The target is a plasmid stabilization protein from Methylobacteriaceae.

Target sequence: MNKTLVFTSGAGRAFWKLPAEVQETLNQKLFLYGLTGEGDVKRLVGVNALRLRDGEYRIVFEESATALTIVAVGHRRSIYR

Starting nanobody, numbered sequentially along the chain: QWQLVESGGGLVQAGGSLRLSCTASGFAINLYPMGWYRQTAGNEREWVAFILKNGRTVYADSVKGRFTISRDNAKNTVYLQMNSLKPEDTAVYYCAARVFGRGTENARNVHYWGQGTPVTVSS

A model of the two together, with the target as the first chain:
Amino acid sequence: MNKTLVFTSGAGRAFWKLPAEVQETLNQKLFLYGLTGEGDVKRLVGVNALRLRDGEYRIVFEESATALTIVAVGHRRSIYR
Amino acid sequence: QWQLVESGGGLVQAGGSLRLSCTASGFAINLYPMGWYRQTAGNEREWVAFILKNGRTVYADSVKGRFTISRDNAKNTVYLQMNSLKPEDTAVYYCAARVFGRGTENARNVHYWGQGTPVTVSS
């Protein structure tokens, strides 16, 4: 299933502030996850959301049949605060 | 302006082969994931194969072992070699570039598409 990537306004702004190489790596990993389910993804405790990890960076997103909705992007120490 | 032009579709008997081509203009294909989708009447487009920026390839389960995606950066062209074709492969095939969020207010669906090339596999 081909899934659309959708950013909330805050997540979008946070994403564009990341270093360009981090943006590209995260973009590729999200794309592969949407296509194949491949990736370092875990369900977060207590919420209906998942976390994709890339080194020190994390993306928090919700998954539906048609979309991945990105709700937070950031460094591992700050994204959960 | 960015364009993707597919060619190579046609009518072929089951068990046959076709090679689709997609030539891009306005951008370099090695800067983005490039791939193929297909669509049958009344259905959504489904992904077939992608070649990633770094050259890694991925395939939908229904075509693994029969289809091969490749690219020629010097010709700015992506190929889909389709072997052992089945009637189920009958569709309009679309080339796509996956462009992440750039230049749109909502990055929900940022694909650049060609016009499609029809493939019919007769039994």

All structures and binding outcomes here are computed rather than measured.

## Trial 1

F50H and L52K change the binder's CDR2, where F50 rests on target F31 and L35, and L52 on target Q28, F31 and L32. The predicted verdict is greatly reduced binding, so the start remains the working design. No reliable pose emerges, but polar or charged groups probably suit this hydrophobic helix face poorly.

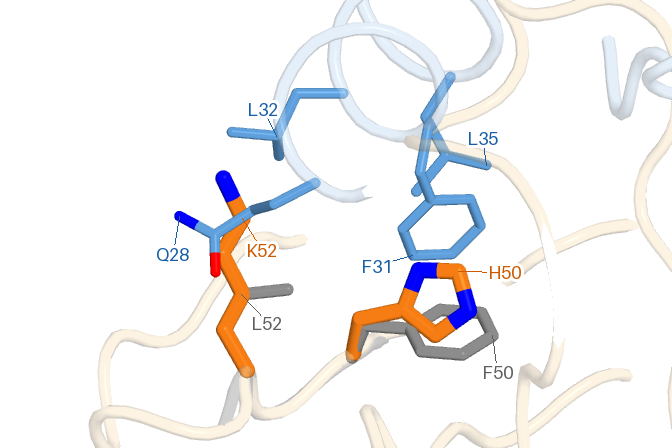
F50H and L52K overlaid on the earlier pose, with old side chains gray, new ones orange and target Q28, F31, L32 and L35 blue. Dashes in these pictures mark polar contacts in a single prediction; the text goes by what most predictions agree on, which may be fewer bonds.

## Trial 2

K53T removes a CDR2 salt bridge to target E24, and R108E reverses a CDR3 charge beside target T4. The binding outlook is likely negative. The model cannot place this variant confidently, and either charge change could be responsible.

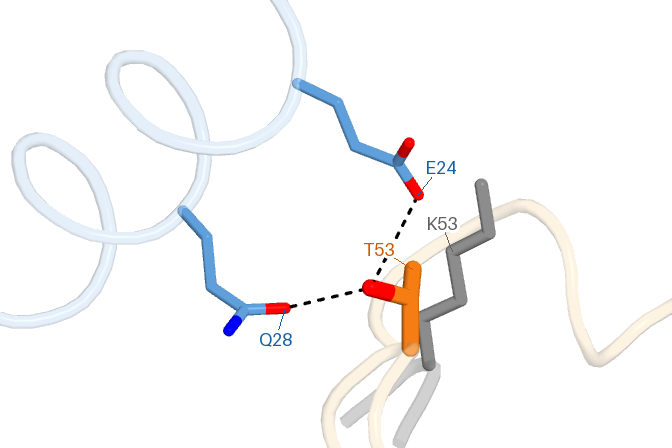
K53T near target E24 and Q28.

## Trial 3

V58I enlarges a CDR2 contact with target L32, while N109D alters a CDR3 residue grazing target T4 and L5. Compared with the working design, predicted affinity is about unchanged. I58 still meets L32, D109 hydrogen-bonds to the L5 backbone, and binder R98 bonds to target N27. The extra bonds bring no evident benefit, and neither mutation is kept.

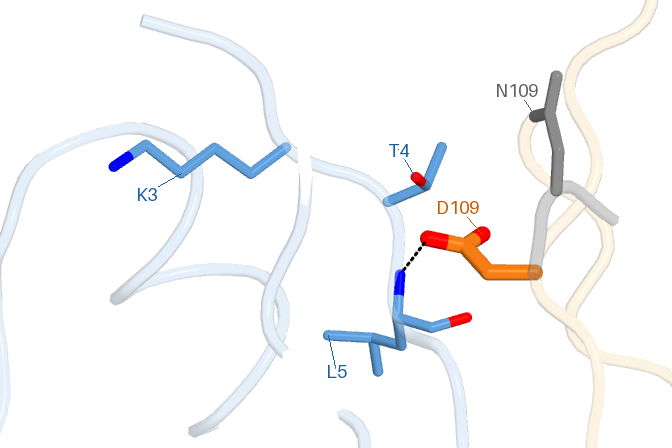
N109D beside target K3, T4 and L5.

## Trial 4

P33G in CDR1 and R98S in CDR3 shrink two residues touching target F31. Together they make predicted binding much weaker. There is no dependable pose; less cover for F31 and a floppier CDR1 are plausible causes.

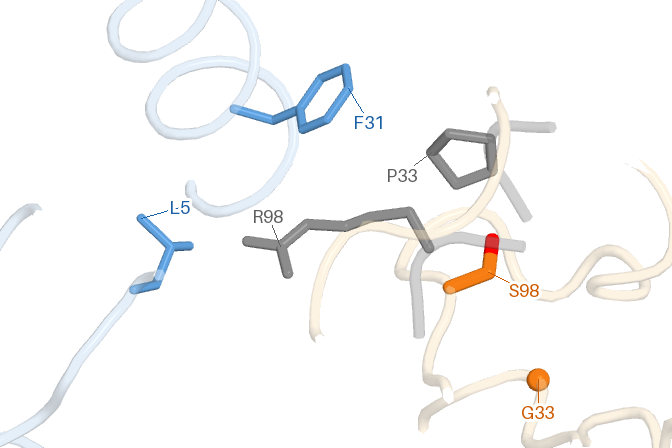
P33G and R98S near target L5 and F31.

## Trial 5

A107P and R108S alter CDR3 residues contacting target F7 and T4, respectively. In the model, they leave the binder about as sticky as before. P107 also reaches target F15 and W16, but S108 only brushes the target and framework Y37 stops packing against target N2. Gains and losses may cancel, and the working design stands.

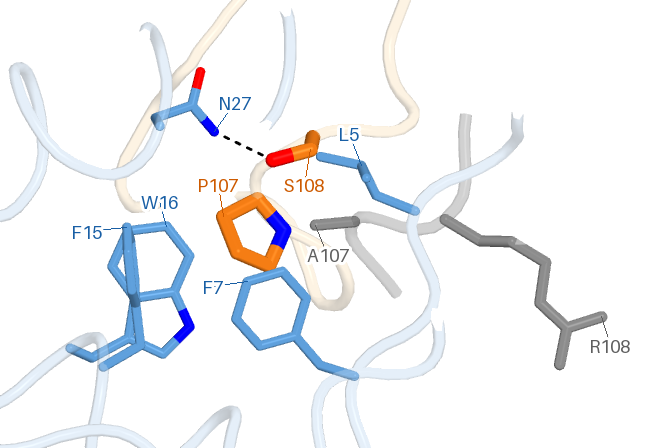
A107P and R108S near target F7, F15 and W16, with the old binder overlaid on the new pose.

## Trial 6

K53Q replaces the binder's salt bridge partner for target E24, and R98F puts a ring at a contact with target F31. Predicted affinity roughly matches the working design, which is retained. Q53 turns to target Q28, and F98 touches target L5 as well as F31. The salt bridge seems dispensable, at least alongside this added packing.

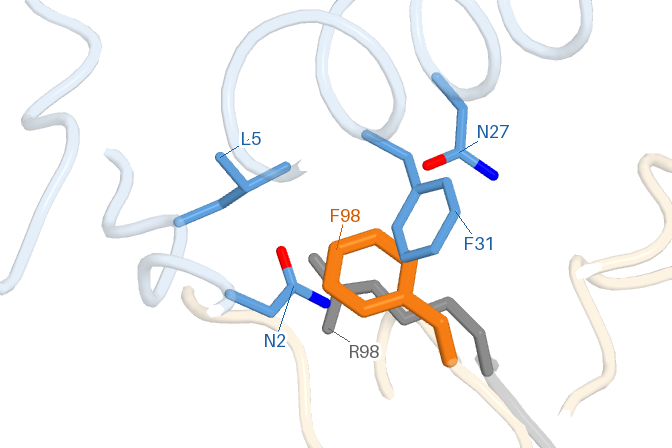
R98F among target N2, L5, N27 and F31.

## Trial 7

L52T shortens the binder leucine lying across target Q28, F31 and L32, and R108H changes the contact with target T4. The computed verdict is sharply reduced binding, without a trustworthy pose. As in trial 1, losing the leucine's hydrophobic surface is a reasonable suspect, though neither trial isolates it.

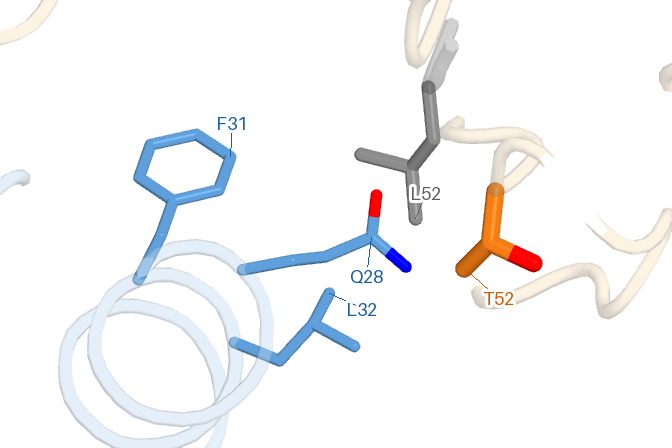
L52T against target Q28, F31 and L32.

## Trial 8

R98N and R108S replace the CDR3 arginines touching target F31 and T4. The binding outlook is likely neutral, and the pair is set aside. N98 keeps the F31 contact, S108 skims target L5, and binder N109 settles against L5. Neither arginine appears essential.

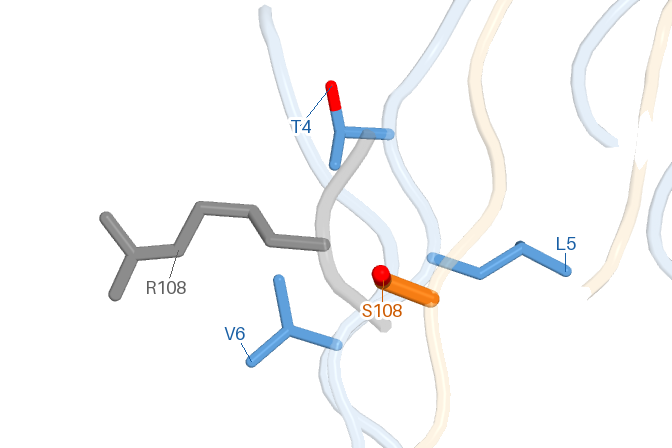
R108S beside target T4, L5 and V6.

## Trial 9

P33Q puts a flexible amide at the binder's contact with target F31, and A107V adds branching beside target F7. Relative to the working design, the variant shows a predicted loss of affinity. Its pose is uncertain. Position 107 accepts proline in trial 5, so added size alone seems an unlikely explanation.

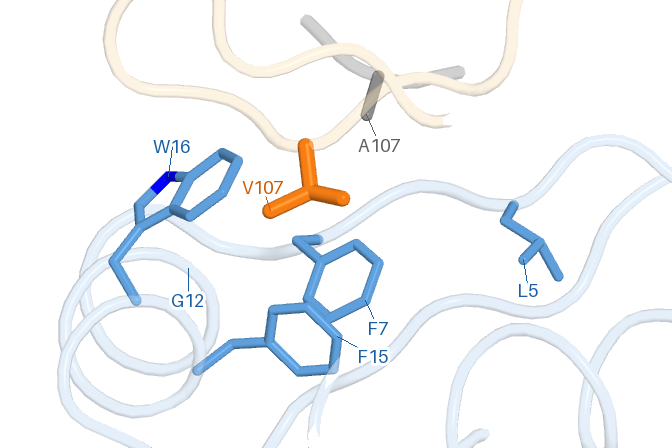
A107V near target F7, F15 and W16.

## Trial 10

F50R swaps the binder ring on target F31 and L35 for a charged chain, while N109D returns beside target T4 and L5. The pair makes modelled binding far weaker, with no settled pose. Since N109D is tolerated in trial 3, the likelier cause is arginine on a nonpolar patch, where burying charge is costly.

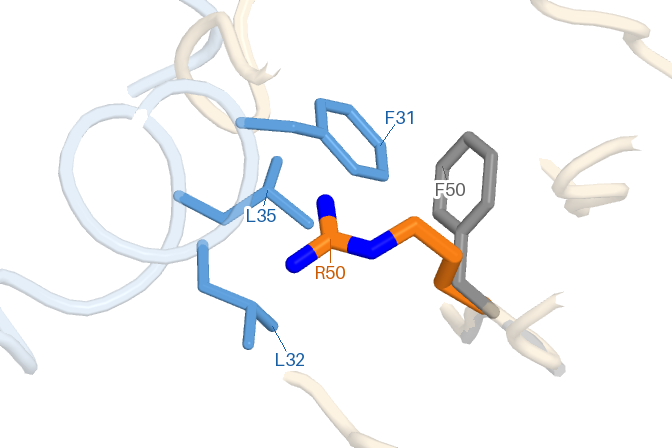
F50R overlaid on the earlier pose, by target F31, L32 and L35.

## Trial 11

V58K, R102Q and R108S change binder residues touching target L32, W16 and T4, respectively. They render the binder much less sticky in the prediction, and its placement is unresolved. R108S appears in two neutral variants, so suspicion falls on lysine beside hydrophobic L32 or the loss of CDR3 arginine against W16.

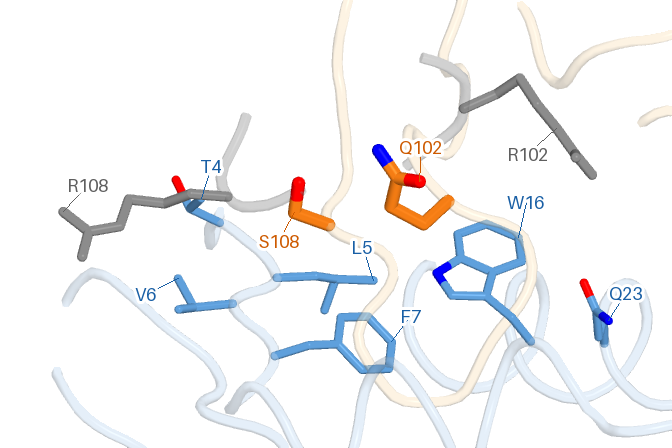
R102Q and R108S overlaid on the earlier pose, near target T4, L5 and W16.

## Trial 12

K53Y and R102F put aromatic rings at the binder's contacts with target E24 and W16. Predicted affinity falls far below the working design. No credible pose explains why; rigid rings may fit poorly where flexible, charged chains sit.

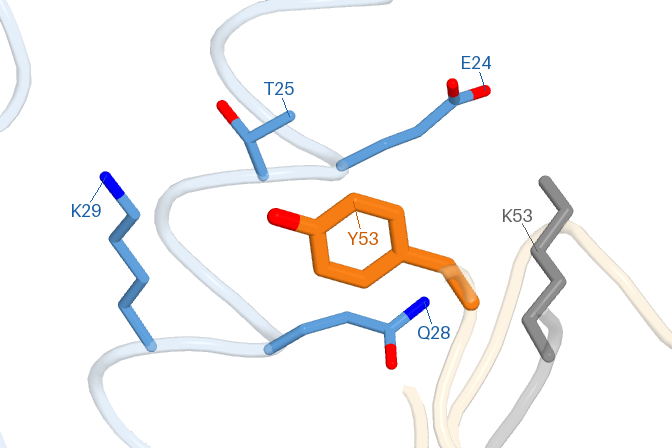
K53Y near target E24, T25, Q28 and K29.

## Trial 13

F100L and A107L redistribute bulk within CDR3. F100 spans target L5, F7, F15, W16 and N27, whereas A107 touches only F7. The predicted verdict is greatly improved binding, and this becomes the working design.

L100 keeps F15 and N27, while L107 covers F7 and F15. Backbone-to-backbone hydrogen bonds appear from binder L107 to target F7 and from binder N109 to target L5. The smaller residue at 100 may give the loop room to pair with the target strand, though the two mutations cannot be credited separately.

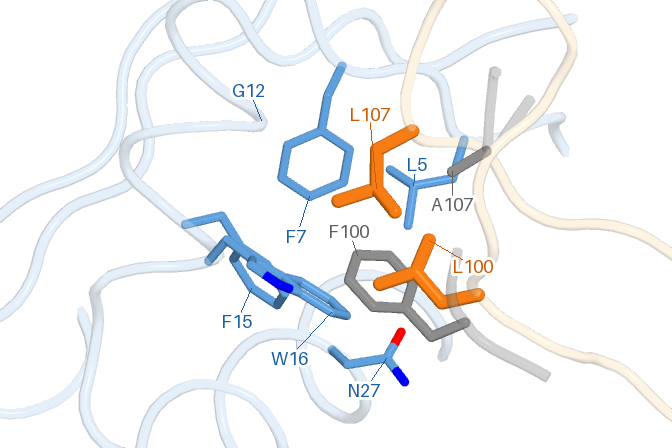
F100L and A107L among target L5, F7, F15, W16 and N27.

## Trial 14

L107P and N109S alter the two binder residues now paired with target F7 and L5. The binding outlook is likely positive, and both are carried forward. The backbone bonds persist, P107 trades target F15 for G12 and W16, and S109 stays against L5. Binder V58, R98 and R102 gain contacts with target L32, N27 and W16, respectively. Proline's rigidity or serine's compactness may help seat the loop.

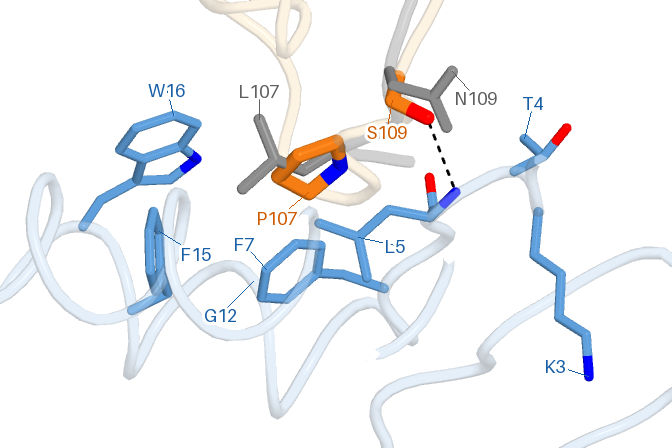
L107P and N109S along target L5, F7, G12 and W16.

## Trial 15

P33E, R102S and S109Y change binder contacts with target F31, W16 and L5, respectively. Against the working design, the variant shows a large predicted loss of affinity. No pose is convincing. Charge beside F31, lost W16 packing or a bulky ring crowding the strand could each contribute.

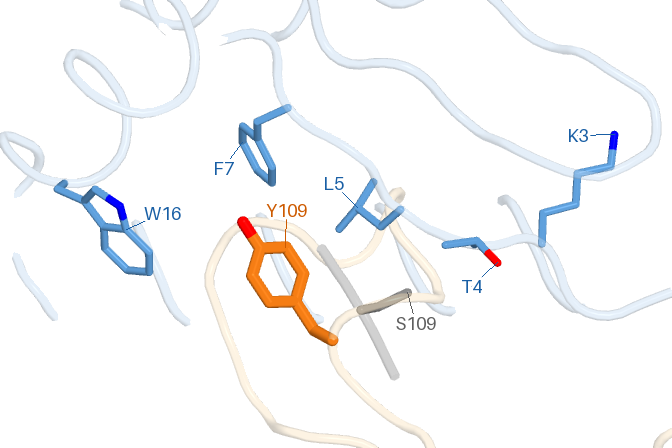
S109Y overlaid on the earlier pose, near target T4, L5 and F7.

## Trial 16

K53S removes the binder's salt bridge to target E24, E105F changes a CDR3 residue skirting target T8 and S9, and R108S shortens one now resting on target V6. Together they make predicted binding weaker. S53 hydrogen-bonds to target Q28, but F105 hardly reaches the target and S108 has no stable contact. Binder Y37 and L52 also lose some packing. The new ring probably buries too little to compensate.

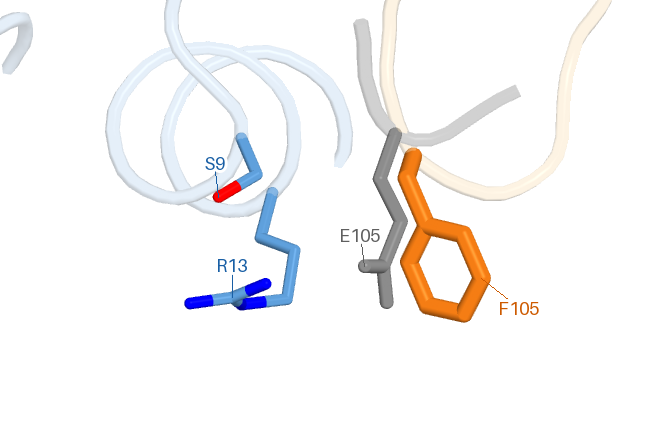
E105F near target S9 and R13.

## Trial 17

P33Y and R98Y replace two binder residues on target F31, with R98 also bonded to target N27. P107L restores leucine where proline meets target F7, G12 and W16. The three render the modelled binder stickier and enter the working design.

Both tyrosines touch F31 and hydrogen-bond to N27, and Y33 also bonds to target E24 and the Q28 backbone. L107 keeps its backbone bond and contacts target F7, F15 and W16. Tyrosine plausibly suits this helix by offering a ring to F31 and a hydroxyl to its polar neighbours.

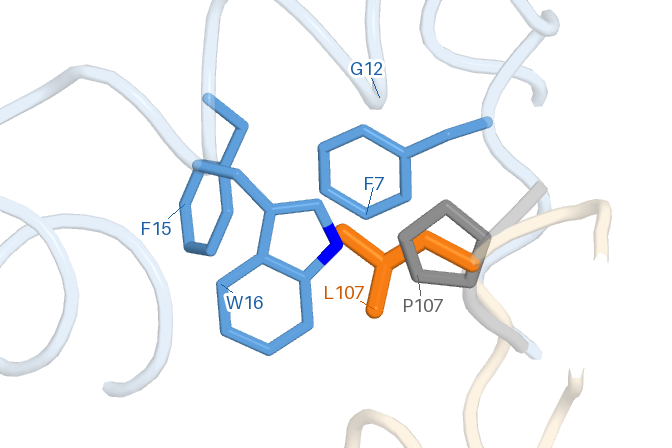
P107L among target F7, G12, F15 and W16.

## Trial 18

L100F enlarges the binder residue on target F15 and N27, L107A trims the one on target F7, F15 and W16, and S109D adds charge beside target L5. Computed affinity drops far below the working design. F100 spreads onto L5, F7 and W16 again, and both backbone-to-backbone bonds vanish, although D109 still bonds to the L5 backbone. This mirrors trial 13, suggesting that strand pairing matters more than broad packing at position 100.

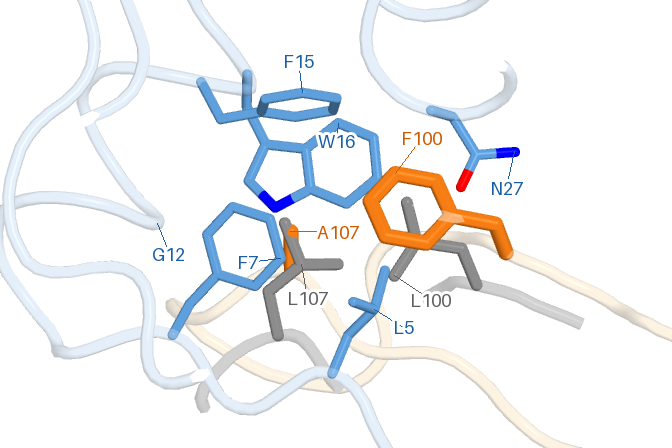
L100F and L107A among target L5, F7, F15 and W16.

## Trial 19

Y33P and Y98S remove the binder tyrosines that flank target F31 and bond to N27. The predicted verdict is reduced binding, so the tyrosines stay. Both replacements touch only F31, and binder L52 and V58 lose target L32. With L107 unchanged, the result supports a contribution from the tyrosine pair, probably through both packing and hydrogen bonds.

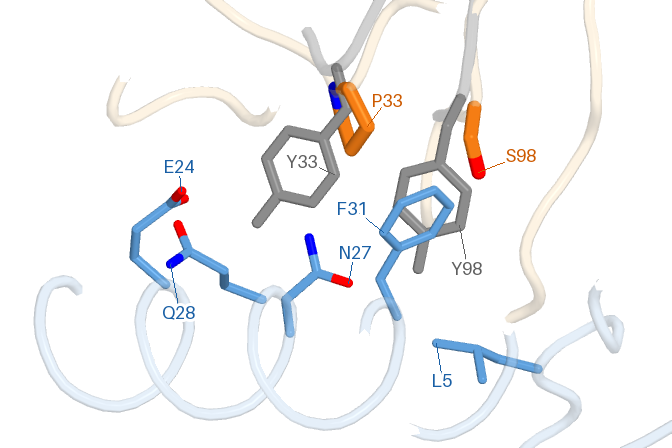
Y33P and Y98S near target E24, N27, Q28 and F31.

## What the predictions favor

The best design comes from trial 17. It carries P33Y, R98Y, F100L, A107L and N109S, has a confidently modelled interface, and is predicted to bind far better than the start.

Final sequence: QWQLVESGGGLVQAGGSLRLSCTASGFAINLYYMGWYRQTAGNEREWVAFILKNGRTVYADSVKGRFTISRDNAKNTVYLQMNSLKPEDTAVYYCAAYVLGRGTENLRSVHYWGQGTPVTVSS

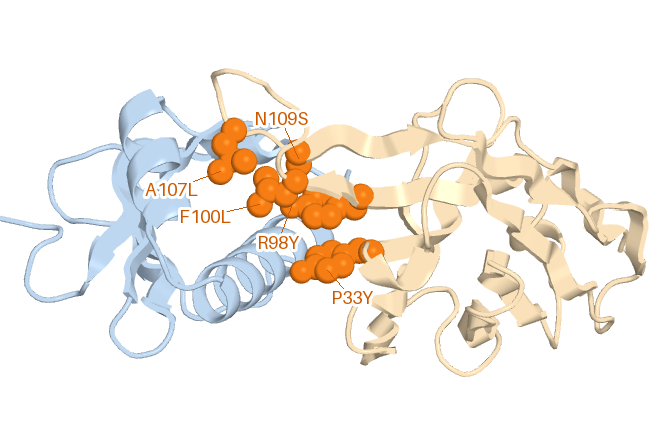
The final complex, with the target pale blue, the binder pale orange and side chains that differ from the start as orange spheres.

Along the target strand, the predictions favor a CDR3 that pairs backbone to backbone with L5 and F7. That arrangement goes with leucine at binder position 100, leucine or proline at 107 against the target's aromatic cluster, and a small, neutral polar residue at 109.

On the target helix, they favor binder tyrosines at 33 and 98, covering target F31 while bonding to E24, N27 and Q28. Hydrophobic binder residues W47, F50, L52 and V58 cover the adjoining patch around target F31, L32 and L35. Binder positions 53 and 108 appear less demanding, accepting glutamine and serine in some combinations.

Because mutations always come in groups, the warnings are inferences. The predictions argue against polar or charged residues at binder positions 50, 52 and 58, phenylalanine at 100 combined with alanine at 107, and small residues at both 33 and 98. Every variant replacing binder R102 also fares much worse, although the final contacts do not explain why.